# Fitting a minibinder to an acidic helix and its neighboring loop

The site on this bacterial polymerase beta nucleotidyltransferase domain-containing protein mixes two kinds of chemistry. A helix carries carboxylates among its leucines, then runs into a loop of leucine, proline, tyrosine and lysine. A binder has to cover nonpolar surface while accommodating charged groups that are costly to take out of water.

Target sequence: MMVENTGLSREDVHSIQQTLRRFPRISEAILYGSRAKGNYRPGSDIDLTLIGNELSHQDLLDIELALDDLLLPYKIDLSLHHQVDNPQLIDHINRVGKLFYKAAS

Starting 80-residue minibinder: QKRYLLFVLKRPENSSSPYPYTLYFLVFKTAEDAEKRRNELRKDPDVLAVEFSADGASEEEVREIKRLHREIFREFLKQQ

In silico complex, binder last:
């Protein structure tokens, strides 16, 4: 799956997607923030929210550890979409969010 | 083969955290890129500290250093 105009290399995108694929409770991952808007800097965070009705806090911790093992020069800011309760953040994700990963069906 | 690890201590961007700051790591393949990023981070008023935790280490050494720093940091927060 190609994720264009985010400032991330194809290799980095692929590595993250392959890591997410290891977690079957993830249905989708949505990229938001500056990399989704296209106004990122080289060191900008990677902001991802995970969609999956059965995702738990323990799943989030496990996914964070797995992504941490990729040894990337970026901070990955990870959240569970169903737990996001900030109205401004919800609106932002809805307006600028880009599909980053979708589980095979 | 060789990795360069930055330790970053930063004020939380979103105040949902029960802690006054967060710890994270950035890993680079060259010292030049790591130093450039360190200089940029030192200009960020929300960054409380940014330092090299590994200089020319293997991937295994980086993972171990990160684990140890997280343990020490967690113990420090318990004392607050």
């Amino acid at each position: 799956m190609m994720v264009e105009n985010t400032g991330l290399s194809r290799e980095d995108v692929h590595s993250i997607q392959q890591t997410l694929r290891r977690f079957p409770r993830i249905s989708e991952a949505i990229l938001y923030g500056s990399r989704a808007k296209g106004n990122y800097r080289p060191g900008s965070d990677i902001d991802l929210t995970l969609i999956g009705n059965e995702l738990s806090h323990q799943d989030l911790l496990d996914i964070e550890l797995a992504l941490d093992d990729l040894l990337l020069p970026y901070k990955i800011d990870l959240s569970l979409h169903h737990q996001v309760d900030n109205p401004q953040l919800i609106d932002h994700i809805n307006r600028v969010g880009k599909l980053f990963y979708k589980a095979a069906s | 083969q060789k990795r360069y690890l930055l330790f970053v201590l930063k004020r939380p961007e979103n105040s949902s955290s029960p802690y006054p700051y967060t710890l994270y790591f950035l890993v680079f393949k060259t010292a030049e890129d790591a130093e450039k990023r360190r200089n940029e981070l030192r200009k960020d008023p929300d960054v409380l500290a940014v330092e090299f935790s590994a200089d020319g280490a293997s991937e295994e050494e980086v993972r171990e250093i990160k684990r140890l720093h997280r343990e020490i940091f967690r113990e420090f927060l318990k004392q607050q």

Every structure and binding outcome described here is computed, and none is measured.

In the starting model, the binder's second strand lies along the target loop. Its Tyr24 rests against target Lys75, Leu26 against Pro73 and Tyr74, and Phe28 against Pro73. Binder Val27 touches target Leu71 and shares a backbone hydrogen bond with Leu72. From the binder's second helix, Arg63 forms a salt bridge with target Asp69, while Lys66 and Arg70 pair with target Asp68. Each step mutates the best design so far and is compared with it.

## Around target Leu71 and Lys75

Step 1 combines E59D and R63N in the binder's second helix, and the pair underperforms the starting design in silico. Glu59 and Arg63 both reach target Leu71, and Arg63 also holds the side chain and backbone of target Asp69. Neither shorter replacement keeps a steady contact, which suggests that reach matters here. The binder shifts, gaining polar contacts with target Gly43, Ser44 and Asp45 but losing its backbone bond to Leu72. Both mutations are dropped.

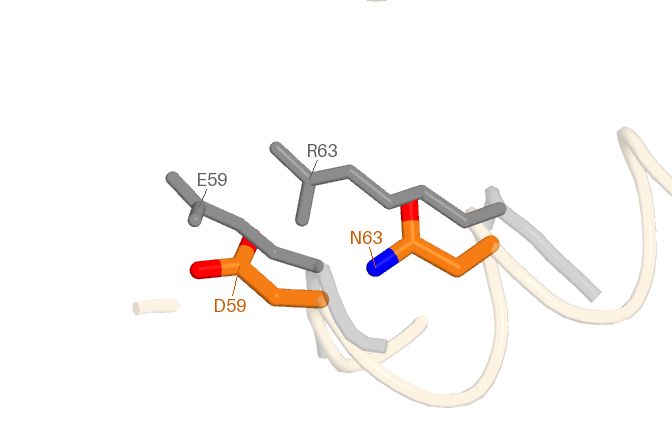
R63N and E59D, with the old binder laid onto the new pose, old side chains gray and new ones orange; target residues, blue in close-ups, are too distant to appear here. Throughout, dashed lines are the polar contacts of just the one model drawn; only those that persist from model to model count as bonds in the text.

Step 2 places Y24N in the second strand and is predicted to destabilize the complex severely. Asn24 still touches target Lys75, and binder Lys10 now sits near that same positive charge. A small amide probably covers the lysine's hydrocarbon stem less well than a tyrosine ring does. Tyr24 stays.

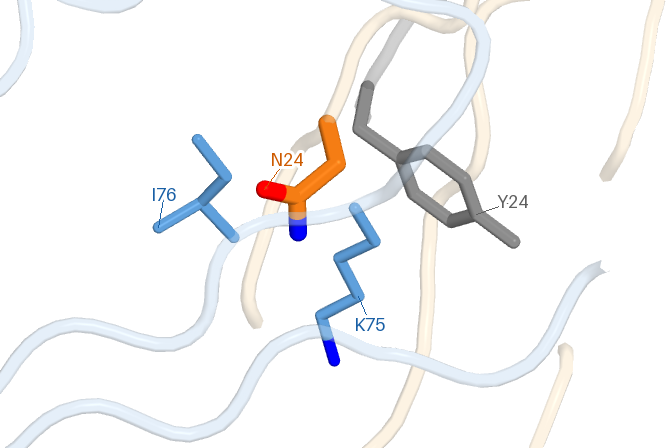
Y24N beside target Lys75 and Ile76.

Step 3 pairs K10R in the first strand with H69R in the second helix, and together they are expected to enhance affinity. Neither position has a steady target contact before or after, although binder Glu13 gains a salt bridge to target Lys75. The benefit may be indirect and cannot be assigned to either mutation alone. Both are carried forward.

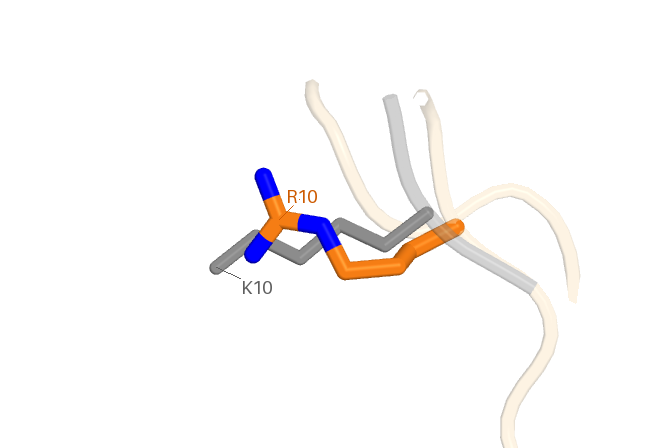
K10R, with no target residue near enough to draw.

With Y24Q and V27S, step 4 underperforms badly in silico. These strand mutations remove the ring that meets target Lys75 and the branched hydrocarbon that meets target Leu71. The variant cannot be placed reliably on the target, so its new contacts are unknown. Losing nonpolar surface along the strand is a plausible cause, and the pair is discarded.

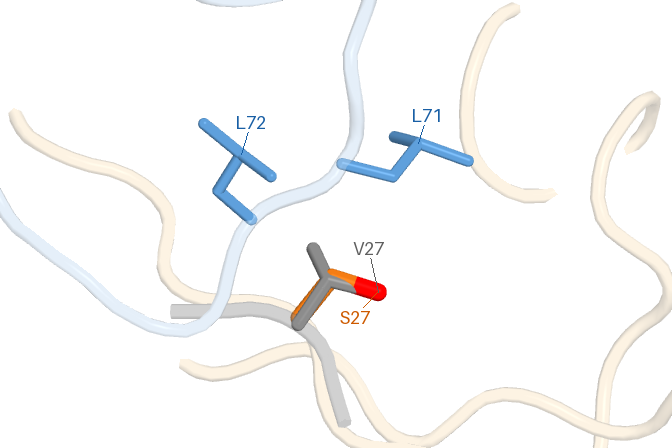
V27S with target Leu71 and Leu72.

## The helix facing target Asp68 and Asp69

Step 5, K66M in the second helix, is predicted to stabilize the complex. Lys66 offers target Asp68 a salt bridge and a hydrogen bond to its backbone, whereas Met66 simply lies against it. Packing spreads elsewhere: binder Phe25 meets target Asp68, Leu26 meets target Lys75, and Arg70 meets target Glu64. Binder Arg63 gives up its salt bridge to target Asp69, and Arg37 leaves target Gly43.

Exposed salt bridges often contribute little once the cost of shedding water is paid, so a flexible, uncharged side chain may allow a better overall fit. Met66 joins Arg10 and Arg69 in the best design so far.

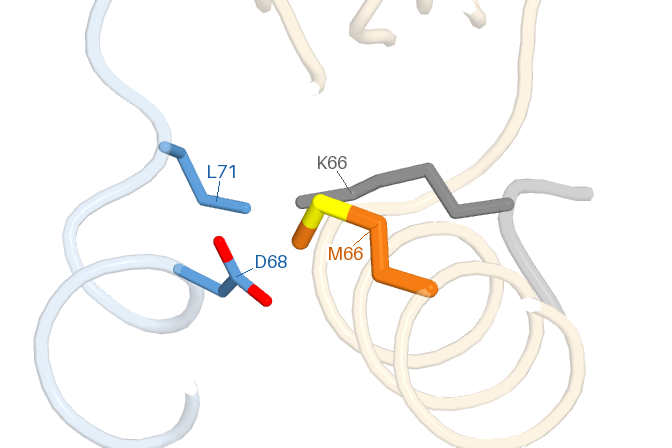
K66M next to target Asp68 and Leu71.

In step 6, R63Q on the same helix is expected to reduce affinity sharply. Arg63 lies across target Asp69 and Leu71 and donates a hydrogen bond to the Asp69 backbone, while Gln63 holds no lasting contact. The binder moves, and a new salt bridge from its Arg69 to target Asp68 comes with lost contacts at binder Glu13, Glu59 and Arg70. As with asparagine in step 1, an amide seems unable to replace arginine's long stem and guanidinium tip. Arg63 is retained.

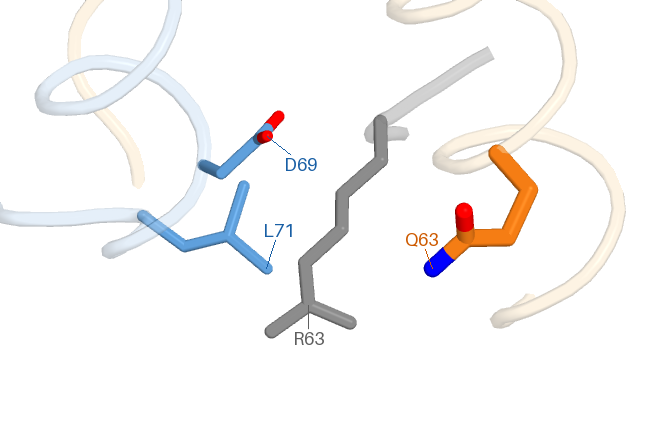
R63Q with target Asp69 and Leu71.

## Target Lys75 and the nearby aspartates

Step 7 introduces Y24W, which underperforms by a wide margin in silico. Trp24 rests on target Lys75 as tyrosine does, so the contacts do not explain the loss. The larger indole may fit poorly, or the tyrosine hydroxyl may matter. An aromatic ring alone appears insufficient, and the mutation is dropped.

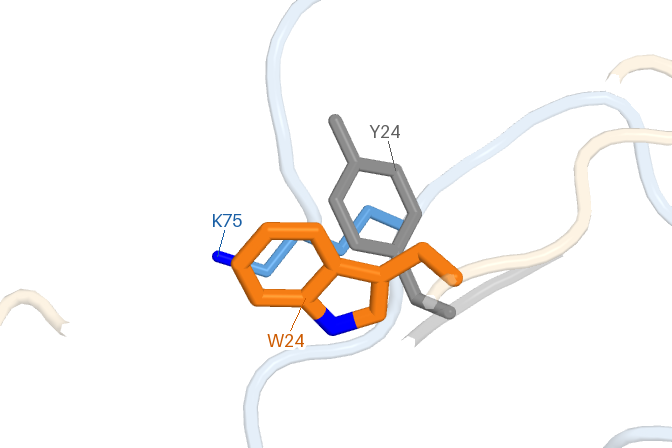
Y24W against target Lys75.

Step 8 reverses a charge in a binder loop with E13K, and predicted affinity is about unchanged. Glu13 pairs with target Lys75 but sits near the like charges of target Asp45 and Asp77. Lys13 forms salt bridges with both aspartates instead. Binder Met66 gains contact with target Leu71, while binder Phe25, Leu26 and Val62 each lose some packing. Better charge matching may be offset by a looser fit elsewhere. Glu13 stays.

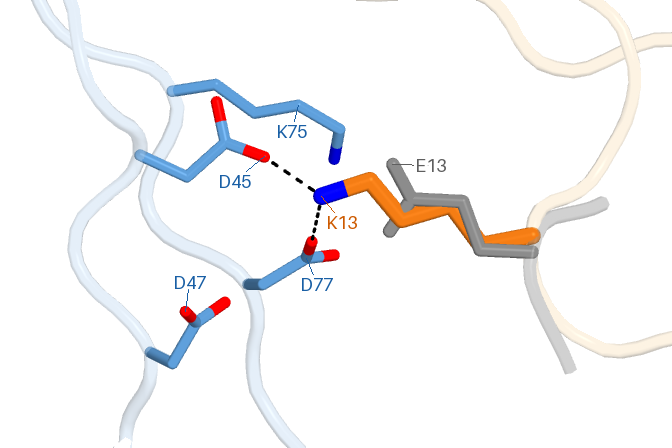
E13K among target Asp45, Asp47, Lys75 and Asp77.

Y24M in the strand and E59D in the second helix make up step 9, which is predicted to destabilize the complex strongly. Met24 still touches target Lys75, and Asp59 still touches target Leu71. Binder Arg10 gains a salt bridge to target Asp45, but Glu13 and Leu26 lose target Lys75, and Phe25 loses target Asp68. The cost may lie in these surrounding contacts, though the two mutations cannot be separated. Neither is kept.

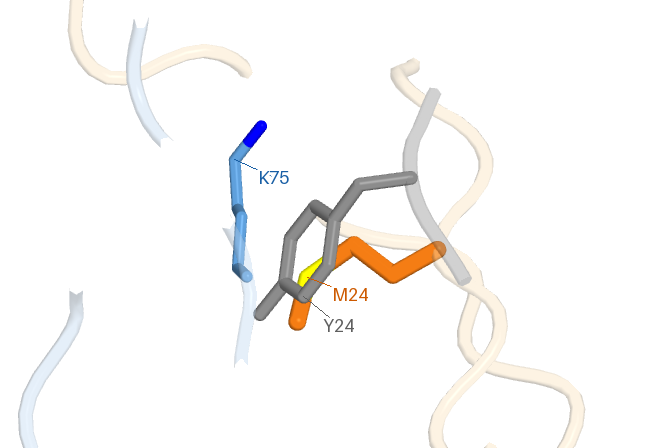
Y24M beside target Lys75.

## The far end of the binder's second helix

Step 10, K78A, performs about as well in silico as the best design so far. Neither lysine nor alanine steadily contacts the target from this position near the binder's C terminus. Binder Arg74 gains a hydrogen bond to the backbone of target Leu61 without evident benefit, and the mutation is not adopted.

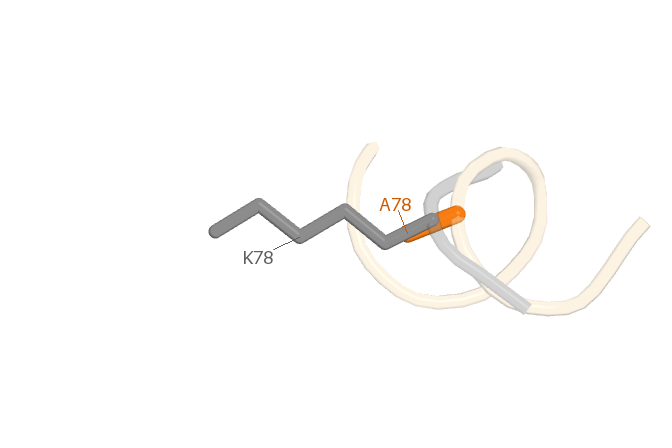
K78A, with no target residue close enough to show.

In step 11, R70Y is expected to reduce affinity. In the best design so far, Arg70 lies against target Glu64 and Leu65 and forms salt bridges with Glu64 and Asp68. Tyr70 only grazes Asp68, and binder Phe25, Val62 and Arg63 lose packing too. A rigid, neutral ring probably suits this acidic face less well than a flexible cation that can span neighboring helical turns. Arg70 remains.

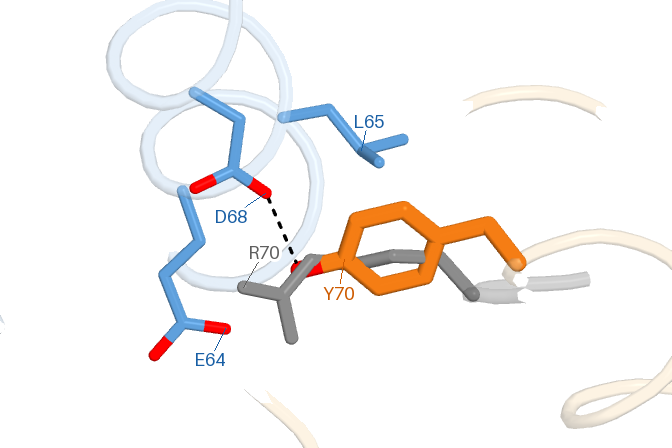
R70Y facing target Glu64, Leu65 and Asp68.

## The binder's loop and second strand

Step 12 makes the loop mutation N14H and leaves the predicted stability of the complex essentially level. Asn14 has no steady partner, whereas His14 hydrogen-bonds to target Asp77 and rests against it and Ser79. Binder Pro18 also reaches target His57, but Val62 loses its packing with target Leu71, as does Arg70 with target Glu64. Gains at the loop seem to be traded for losses along the helix, and Asn14 is kept.

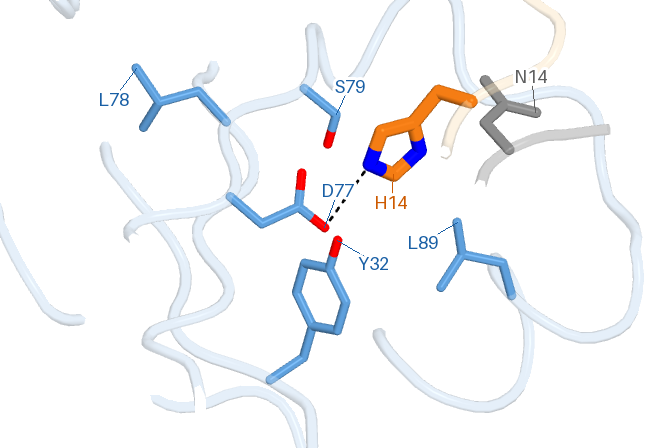
N14H with target Tyr32, Asp77, Leu78, Ser79 and Leu89.

Step 13 joins E13Q in the loop with L26P in the strand, and the variant underperforms in silico. Gln13 replaces the salt bridge to target Lys75 with a hydrogen bond. Leu26 spans target Pro73, Tyr74 and Lys75, but Pro26 touches only Pro73. Binder Arg10 picks up target Lys75, while binder Phe25 and Val62 lose contact. Proline is short, lacks a backbone NH and tends to distort strands, so it is a plausible cause, although this step does not isolate it. Both mutations are dropped.

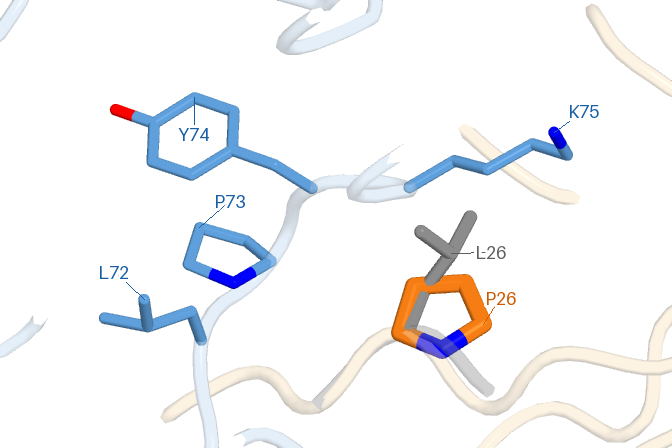
L26P alongside target Leu72, Pro73, Tyr74 and Lys75.

Step 14, Y24I, is predicted to destabilize the complex. Ile24 keeps the contact with target Lys75, but binder Glu13 and Leu26 lose theirs, and Phe25 leaves target Asp68. New contacts from binder Arg10 to target Asp45 and from Arg37 to target Gly43 apparently do not compensate. The pattern resembles step 9, suggesting that the shape of residue 24 helps seat its neighbors. Tyr24 stays.

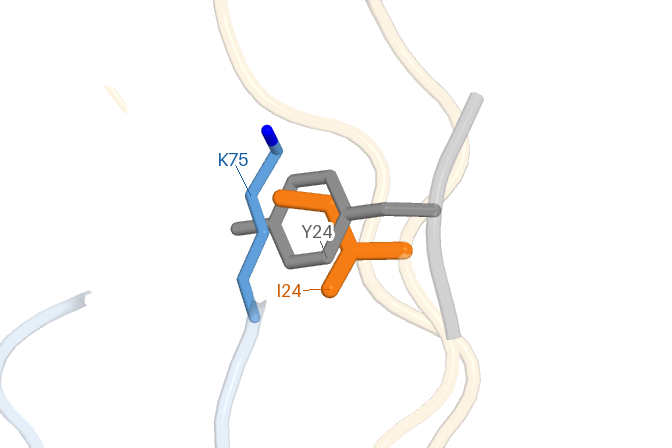
Y24I next to target Lys75.

L26R, in step 15, is expected to reduce affinity greatly. Arg26 hydrogen-bonds to the backbone of target Pro73 but gives up leucine's packing from Pro73 through Lys75. Binder Arg37 loses its own bond to that backbone, while Arg67 gains contact with target Leu65. The likely problem is that a charged group replaces nonpolar cover on a largely hydrophobic stretch. Leu26 is retained.

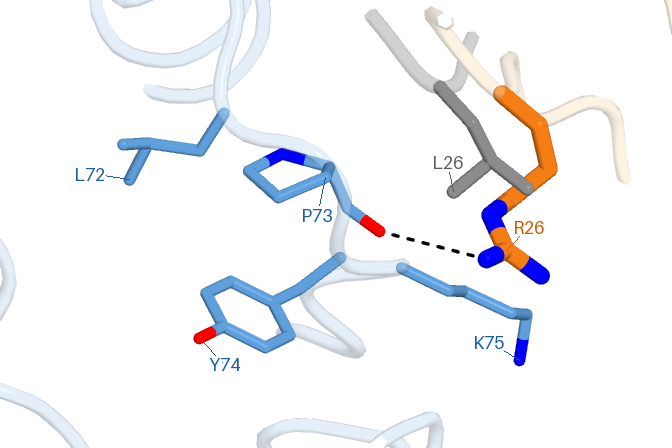
L26R with target Leu72, Pro73, Tyr74 and Lys75.

Step 16 changes adjacent strand residues with Y24Q and F25K, and it underperforms heavily in silico. The rings that meet target Lys75 and Asp68 both give way to polar side chains. No dependable arrangement of the complex emerges, so new contacts cannot be read. Step 4 shares Y24Q and this outcome, but neither step tests it alone. The pair is discarded.

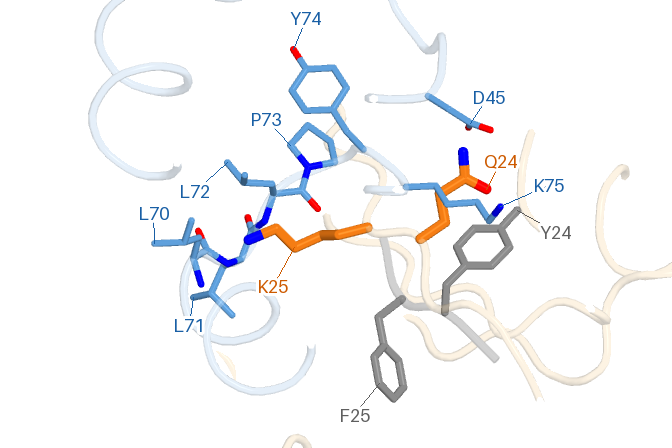
F25K and Y24Q, with the variant laid onto the earlier design's pose, near target Asp45, Leu70, Leu71, Leu72, Pro73, Tyr74 and Lys75.

## The whole interface

The best design overall comes from step 5 and carries K10R, K66M and H69R. It outperforms the starting design in silico, and its interface is predicted with confidence.

Final sequence: QKRYLLFVLRRPENSSSPYPYTLYFLVFKTAEDAEKRRNELRKDPDVLAVEFSADGASEEEVREIMRLRREIFREFLKQQ

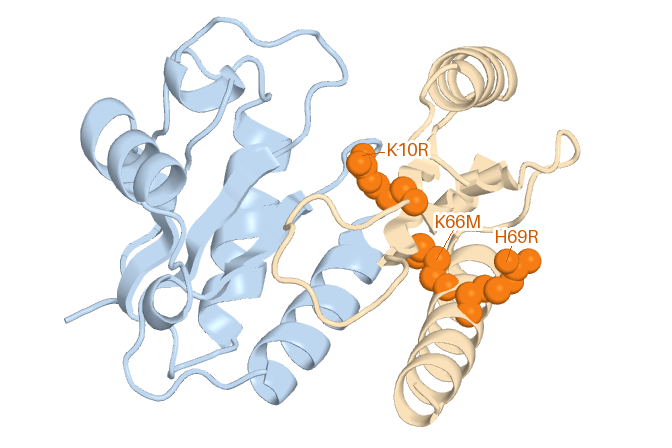
The final complex, with the target pale blue, the binder pale orange and the side chains changed by K10R, K66M and H69R as orange spheres.

Along the target loop from Leu71 to Lys75, the predictions favor a binder strand of aromatic and aliphatic side chains, Tyr24 through Phe28, with a backbone hydrogen bond at Val27. Position 24 calls for tyrosine, since asparagine, isoleucine and tryptophan each fall short despite touching target Lys75. Position 26 is better served by leucine than by arginine. Combinations that put polar residues or proline into this strand are also disfavored.

Against the acidic target helix, the predictions favor arginines at binder positions 63 and 70, where they combine packing with polar bonds, and disfavor a shorter amide at 63 or tyrosine at 70. Position 66 does better with methionine than with lysine, so not every salt bridge is worth keeping. Binder Arg10 and Arg69 help as a pair, apparently indirectly. Extra contacts from binder loop positions 13 and 14 bring no clear predicted gain when packing is lost elsewhere.